A leucine near the C-terminus of the target, an SsgA family sporulation/cell division regulator from Amycolatopsis magusensis, lay where three helices of a 74-residue minibinder met. All structures and changes in binding described here came from prediction, not measurement.

Target sequence: MNDAVHQHQFVSLSDADAPVLSRFSYSAAEPFAVSLSFQSGDGTWTDWTFARDLLIAGLAGPVGEGDVRIRPELARDEEFFAVEFESPGGYALVELLRIDVETFLEAASGVVPIGTEEAFFDVDALIDELTNV

Starting binder: MTELQREIAEELKGVTSKPDRIVAVARVFLSFIQEGKPLTLEEQKMALIFLMLSPDPELKRHGQILIIRVGRLQ

Predicted structure:
Amino acid sequence: MNDAVHQHQFVSLSDADAPVLSRFSYSAAEPFAVSLSFQSGDGTWTDWTFARDLLIAGLAGPVGEGDVRIRPELARDEEFFAVEFESPGGYALVELLRIDVETFLEAASGVVPIGTEEAFFDVDALIDELTNV
Amino acid sequence: MTELQREIAEELKGVTSKPDRIVAVARVFLSFIQEGKPLTLEEQKMALIFLMLSPDPELKRHGQILIIRVGRLQ
């Protein structure tokens, strides 16, 4: 039974001199979301969680606005994605290899196929939790 | 009763269909996000869920661009 995917890869951070170990995570428990973890330039570990759909759309071209933006880049004959995260508590600019992103998304699709995420929620139960005092 | 709970309950008054209830909840979360009102980590996760479940394309678009930052994972 495969309920989650974790994929480690080295990435480039704009404020680091050397590649940094990172981890993509996806879980059937949060089927709309992906997480990217890495150690920030100040030595702390952070986890940036955002929509799987945004990462998928990034394969086709620049996407996102505001706090999370993804754009494809070509450098040194290799395809990269620049992923920019911004929040009041932090900022990160991460360069990822296209193949690492594609490999992760294929694995995540094997856990929960795209477009089937809705089936993982009991909406009435969630609303009851939000309104029950 | 938290401000978030009160506003969700108010927005759900008279709203009976499941799609309309999803939209009502998603709109309250979006207003908190746009106004910079605090949400706990669990509330941010719920915001993502309701925005992405919403049949309203504009609400779904806001879910697609939402970022949730967690410091050290436990």

That leucine, Leu130, shared a hydrophobic face of the target with Val123, Leu126 and Ile127. The binder's fourth helix lay beside the target strand carrying Thr49. Each mutant was compared with the parent sequence, the best design at the time. Mutated residues always belonged to the binder, and their contact partners to the target.

## Mutant 1

K18N, M52F and R61Q replaced Lys18 and Arg61, salt-bridged to target Asp124 and Glu65 respectively, and Met52, which touched Phe32 and Asp53. The mutant scored far below the parent sequence. Phe52 met target Phe32 and Ala51, but both salt bridges vanished, probably contributing to the drop.

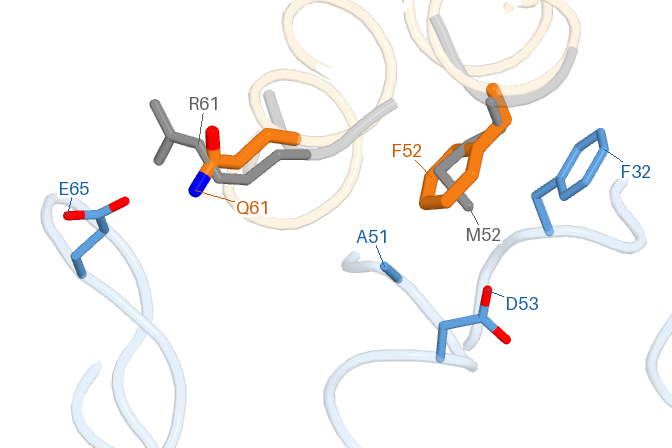
M52F and R61Q near target Phe32, Asp53 and Glu65, with old side chains gray, new ones orange and target residues blue. Each close-up shows one of several predicted models, with close polar atoms joined by dashes; the text follows the consensus of the predictions, so the two can differ.

## Mutant 2

Arg69 rested on target Trp48 and hydrogen-bonded to the Gly89 backbone. R69K left predicted binding about level. Lysine kept these contacts and added Thr46, apparently an adequate substitute.

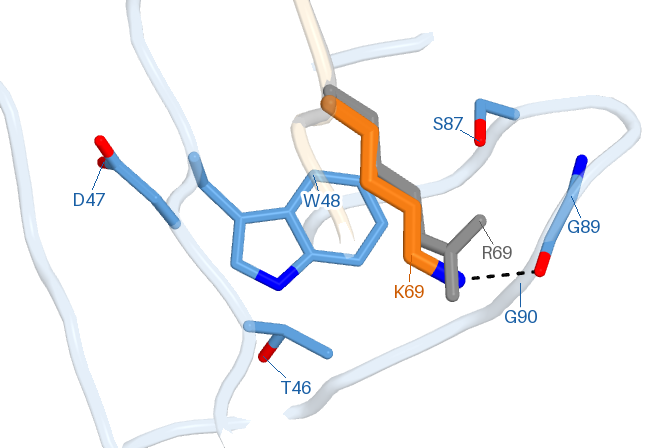
R69K beside target Thr46, Trp48 and Gly89.

## Mutant 3

I22A, F29K and I68L altered residues touching target Val123, Leu130 and Thr49, respectively. The result was expected to be a far weaker binder. Leu68 preserved a backbone hydrogen bond with Thr49, but Ala22 and Lys29 only grazed the target, suggesting that lost hydrophobic packing was costly.

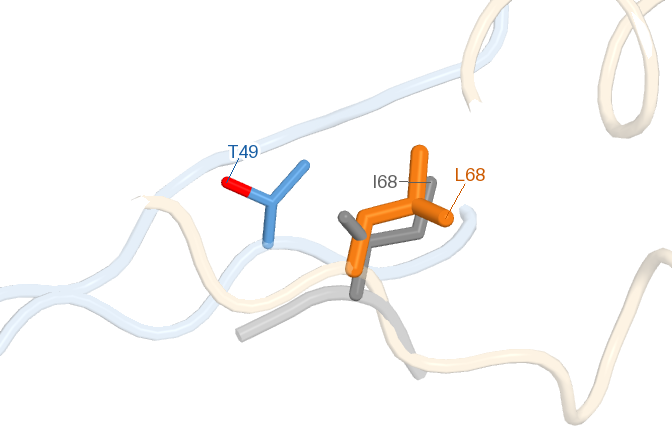
I68L beside target Thr49.

## Mutant 4

I68E put an acid in place of Ile68, whose backbone paired with target Thr49. It scored above the parent sequence and was carried forward. The binder shifted, and Glu68 lay against target Phe50 and Val68, hydrogen-bonding to the backbone of Asp67 and Val68. Carboxylates readily accept bonds from backbone amides, which may have outweighed repulsion from Asp67 and the loss of binder Lys45's salt bridge to Glu30.

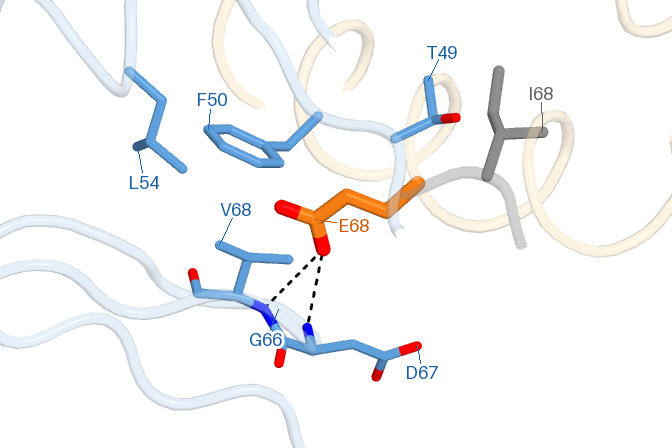
I68E among target Thr49, Phe50, Asp67 and Val68.

## Mutant 5

L53F, E68H and Q74N changed Leu53, seated on target Phe32 and Glu118, the newly placed Glu68, and Gln74, which brushed Glu30. Predicted binding fell sharply. Phe53 left Phe32 for Glu117, Glu118 and Phe121, while His68 lacked the bonds to the target backbone. Either could explain the decline.

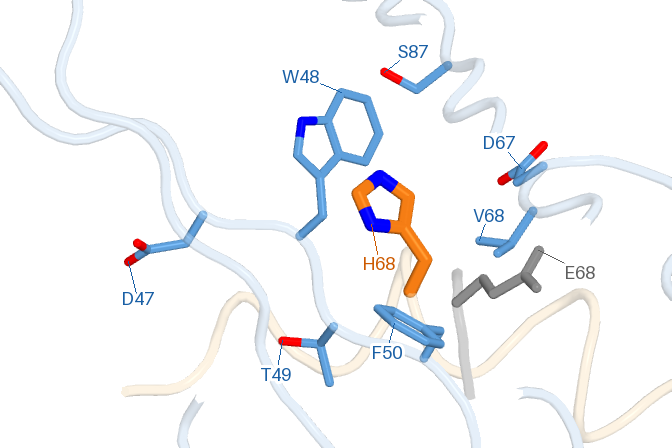
E68H near target Trp48, Asp67 and Val68.

## Mutant 6

I8W and F50W enlarged two residues touching target Leu130, while I65Q changed one skimming Glu65. Together they scored below the parent sequence. Both tryptophans reached Leu130, but binder Phe29 lost it and Met46 lost Leu126, hinting at crowding.

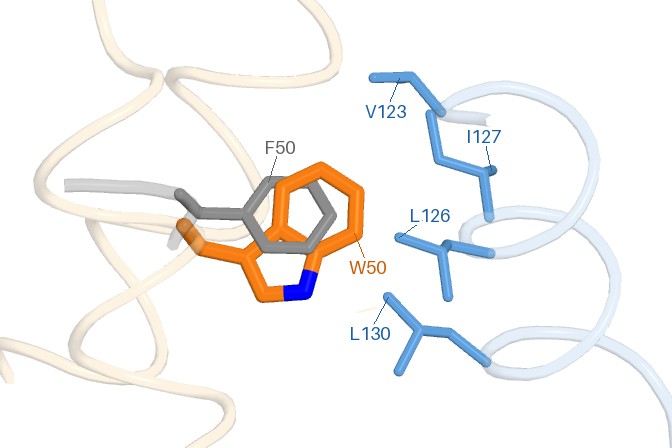
F50W against target Val123, Leu126, Ile127 and Leu130.

## Mutant 7

F29D and F50W replaced two rings on target Leu130, and E68I removed the glutamate bonded to Asp67 and Val68. A far weaker binder was expected. In a shifted pose, Ile68 returned to Thr49 and Asp29 found no lasting partner, so two regions probably suffered at once.

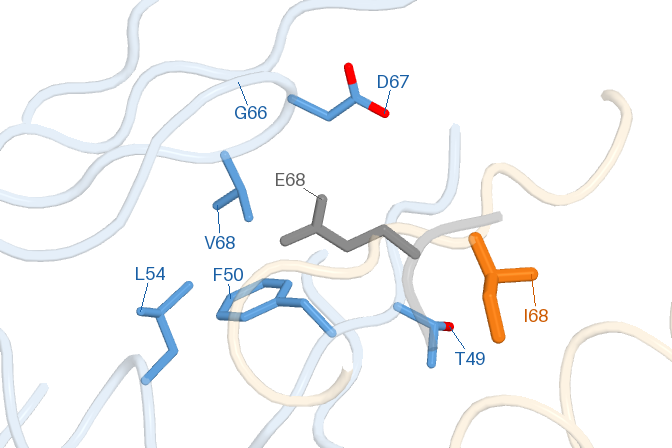
E68I near target Thr49, Asp67 and Val68.

## Mutant 8

I49R, L53D and Q74Y changed Ile49 on target Phe121, Leu53 on Phe32 and Glu118, and Gln74 near Glu30. This combination scored far below the parent sequence. Arg49 retained Phe121 and Tyr74 had no stable contact. Asp53 lost Phe32 and faced the like charge of Glu118, a likely penalty.

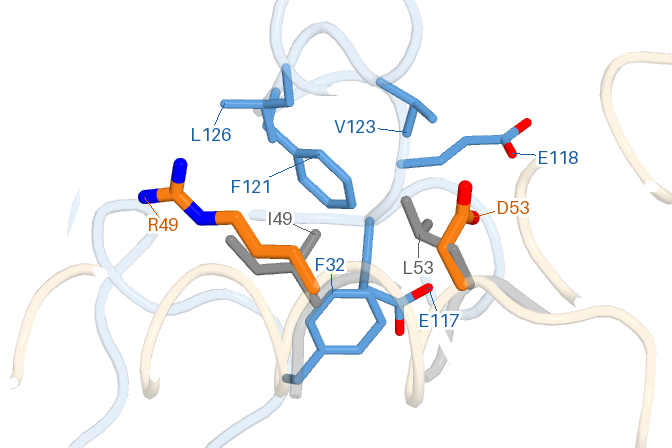
L53D and I49R near target Phe32, Glu118 and Phe121.

## Mutant 9

Q5K added a charge where Gln5 lightly touched target Leu130 and Asn132. The prediction hardly moved. Lysine packed more closely on both, evidently to little benefit.

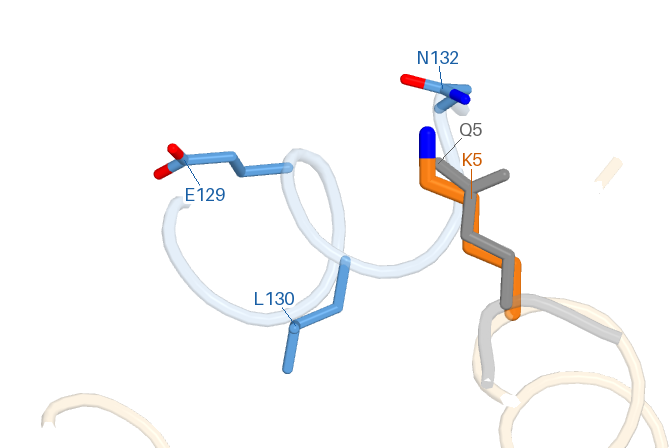
Q5K beside target Leu130 and Asn132.

## Mutant 10

Q5K returned alongside K18R and R61T, with Lys18 resting on target Val123 and Arg61 salt-bridged to Glu65. The mutant scored about even with the parent sequence. Lys5 bonded to the Asn132 backbone and Arg18 paired with Glu118 and Asp124, perhaps offsetting the salt bridge that Thr61 could not make.

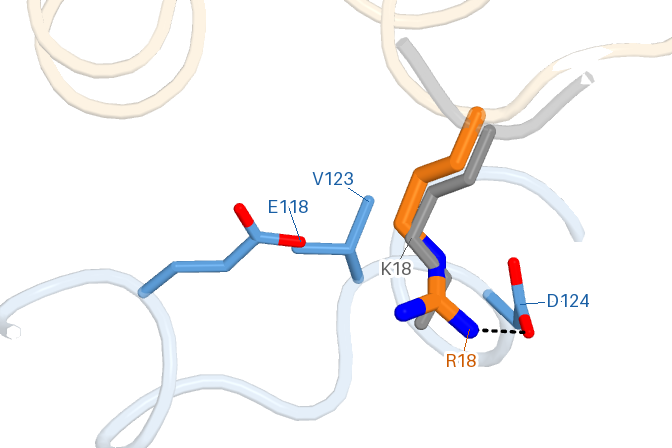
K18R near target Glu118, Val123 and Asp124.

## Mutant 11

L53Y alone replaced the leucine lying against target Phe32 and Glu118. This mutant was expected to be a much weaker binder. Yet tyrosine touched more residues and hydrogen-bonded to the backbone of Glu117 and Glu118. Binder Ile8 lost Thr131, but the contacts did not clearly explain so large a fall.

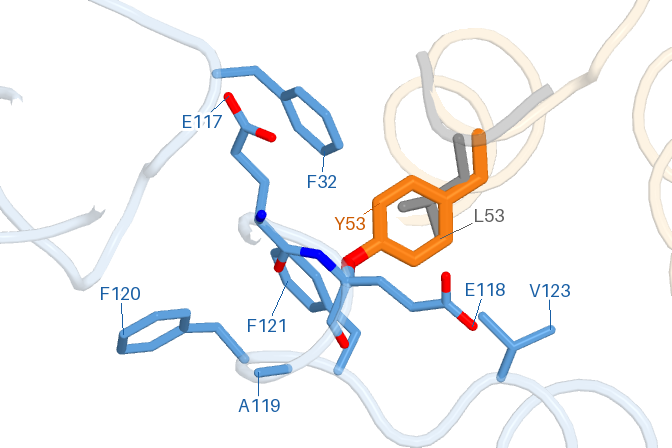
L53Y among target Phe32, Glu117, Glu118 and Phe121.

## Mutant 12

M46L, M52K and R72L changed Met46 on target Leu126 and Leu130, Met52 on Phe32, and Arg72, salt-bridged to Asp67. The trio scored below the parent sequence. Lys52 paired with Asp53 and Leu72 reached Trp48 and Val68. However, Leu46 lost Leu126, and the salt bridges from binder positions 61 and 72 disappeared, possibly outweighing those gains.

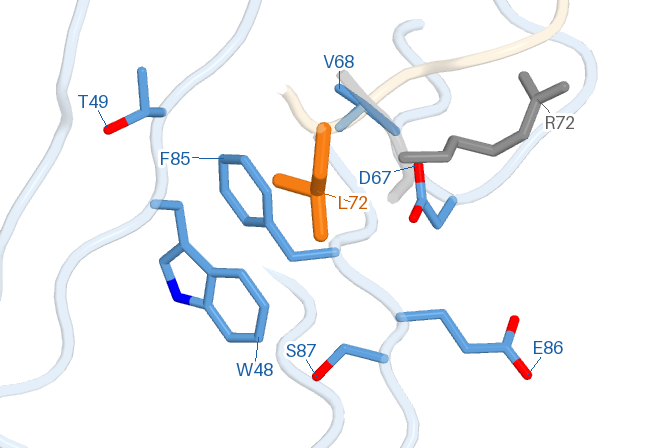
R72L near target Trp48, Asp67 and Val68, with the old binder laid onto the new pose.

## Mutant 13

M1L changed Met1, which had no persistent target contact. Predicted binding stayed essentially the same. Leu1 merely brushed Asn132, presumably too peripheral to matter.

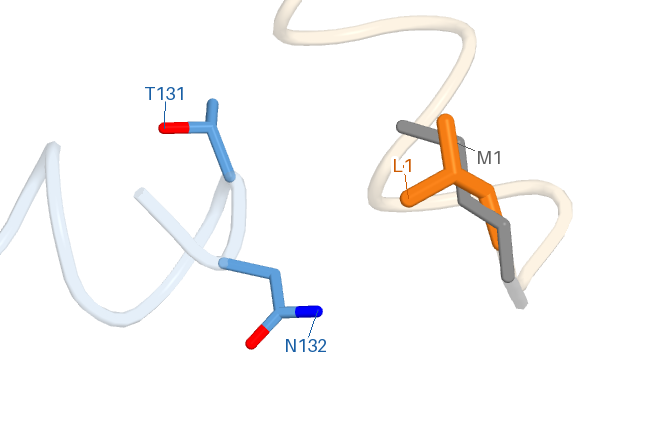
M1L near target Thr131 and Asn132.

## Mutant 14

A9R, K18R and M46K replaced Ala9, just reaching target Thr131, Lys18 on Val123, and Met46 on Leu126 and Leu130. Expected to be a stronger binder, this mutant became the parent sequence. Arg9 bonded to the Thr131 backbone, Arg18 paired with Asp124, and Lys46 kept both leucines while forming a salt bridge to Glu129. Long basic side chains plausibly suited this hydrophobic patch with an acidic rim, although no single mutation could be credited.

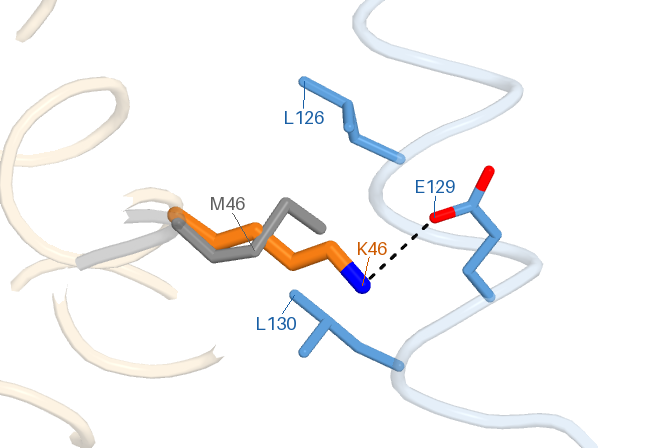
M46K beside target Leu126, Glu129 and Leu130.

## Mutant 15

Q5M, I49K and I67T altered Gln5, bonded to the target's Asn132 backbone, Ile49 on Phe121 and Leu126, and Ile67 on Phe32, Phe50 and Ala51. They scored far below the parent sequence. Met5 lost the hydrogen bond, Lys49 traded Leu126 for a salt bridge with Glu30, and Thr67 moved to Asp67 and Val68. Reduced hydrophobic burial was a likely cause.

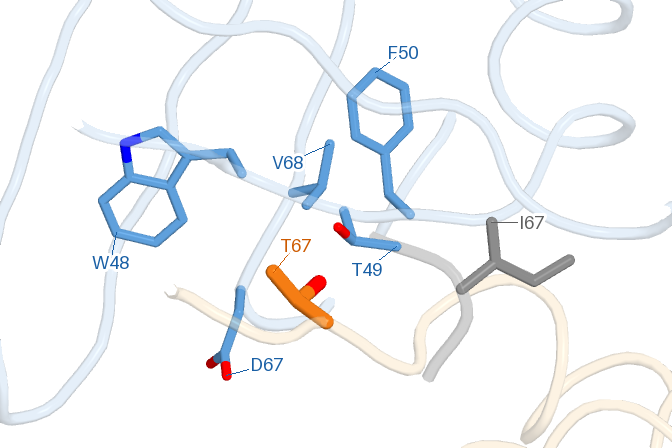
I67T near target Phe50, Asp67 and Val68, with the old binder overlaid on the new pose.

## Mutant 16

R18N, Q64L and E68L replaced Arg18, paired with target Asp124, Gln64 on Ala51, and Glu68, bonded to Asp67 and Val68. The expected result was a much weaker binder. Asn18 made only slight contact, Leu64 met Asp53 and Leu54, and Leu68 paired with Thr49. The pose shifted and packing on Val123 and Leu126 thinned, perhaps because the glutamate had held the binder in position.

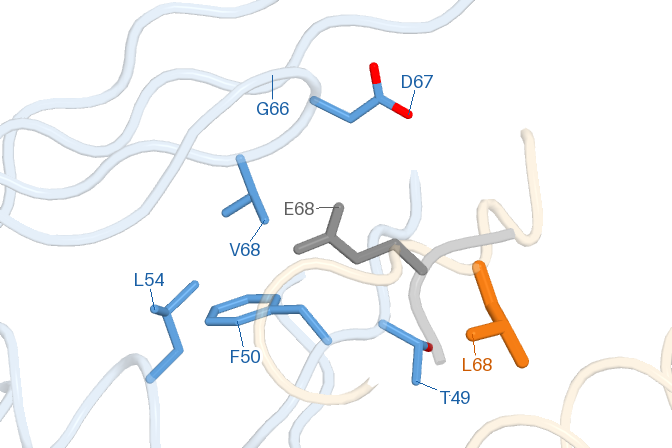
E68L among target Thr49, Phe50, Asp67 and Val68.

## Mutant 17

R18N by itself removed the arginine touching target Val123 and Asp124. It scored on a par with the parent sequence and was not retained. Asn18 hydrogen-bonded to Asp124, suggesting that the salt bridge was dispensable and that the previous drop involved the other mutations.

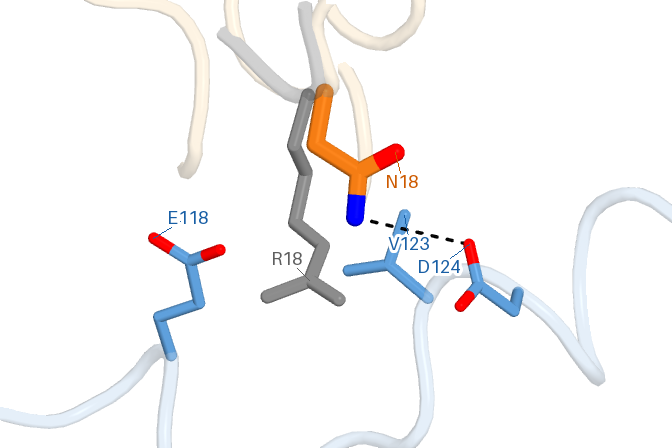
R18N beside target Val123 and Asp124.

## Mutant 18

E68D shortened the acid that touched target Phe50 and bonded to the Asp67 and Val68 backbone. This was expected to be a weaker binder. Aspartate kept those bonds but no longer reached Phe50, so length appeared to matter.

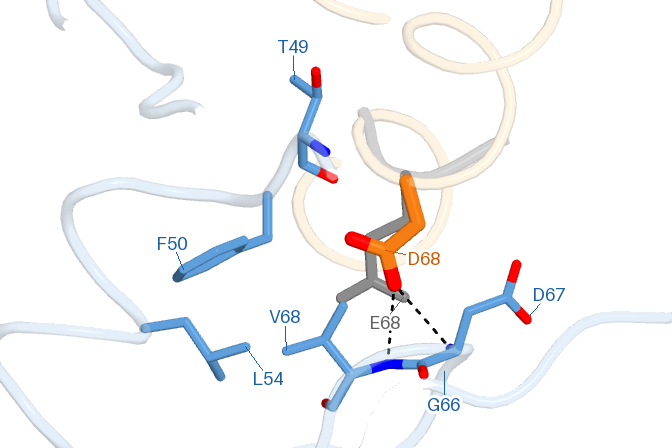
E68D near target Phe50, Asp67 and Val68.

## Mutant 19

E68K reversed the charge of the same glutamate, next to target Asp67. The mutant scored far below the parent sequence. Lysine touched target Phe50, Asp67 and Val68 but made no bonds to their backbone. Accepting hydrogen bonds apparently mattered more here than complementing the nearby charge.

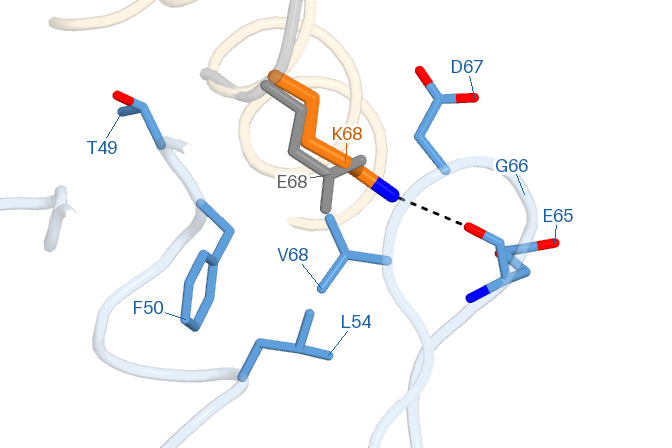
E68K near target Phe50, Asp67 and Val68.

## What the predictions favored

Mutant 14 was the best overall, carrying A9R, K18R, M46K and I68E, and it scored far above the starting design.

Final binder: MTELQREIREELKGVTSRPDRIVAVARVFLSFIQEGKPLTLEEQKKALIFLMLSPDPELKRHGQILIERVGRLQ

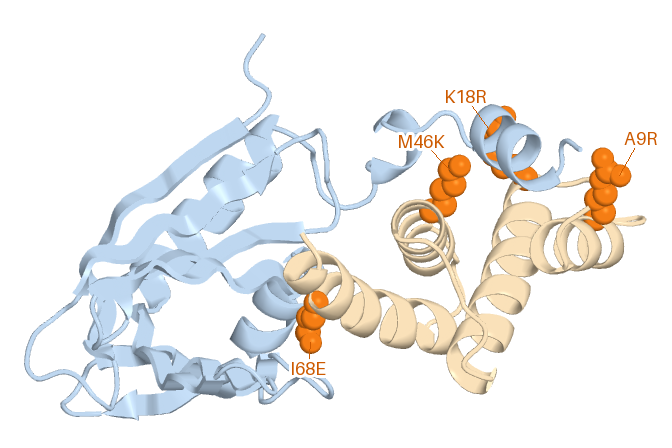
The final complex, with the target pale blue, the binder pale orange and side chains differing from the start as orange spheres.

The predictions most clearly favored glutamate at binder position 68, long enough to reach target Phe50 while bonding to the Asp67 and Val68 backbone. At position 53 they favored leucine against target Phe32: tyrosine alone scored far lower, as did combinations containing phenylalanine or aspartate.

Evidence elsewhere came mainly from combined mutations. It favored keeping binder Ile8, Ile22, Phe29 and Phe50 on the target's last helix, Ile49 on target Phe121, and Ile67 on target Phe32 and Phe50. Around that core, long basic residues at binder positions 9, 18 and 46 were favored as a group, though 18 also tolerated asparagine. The changes to avoid were small or polar residues in the hydrophobic core, tryptophans around target Leu130, and any replacement of binder Glu68.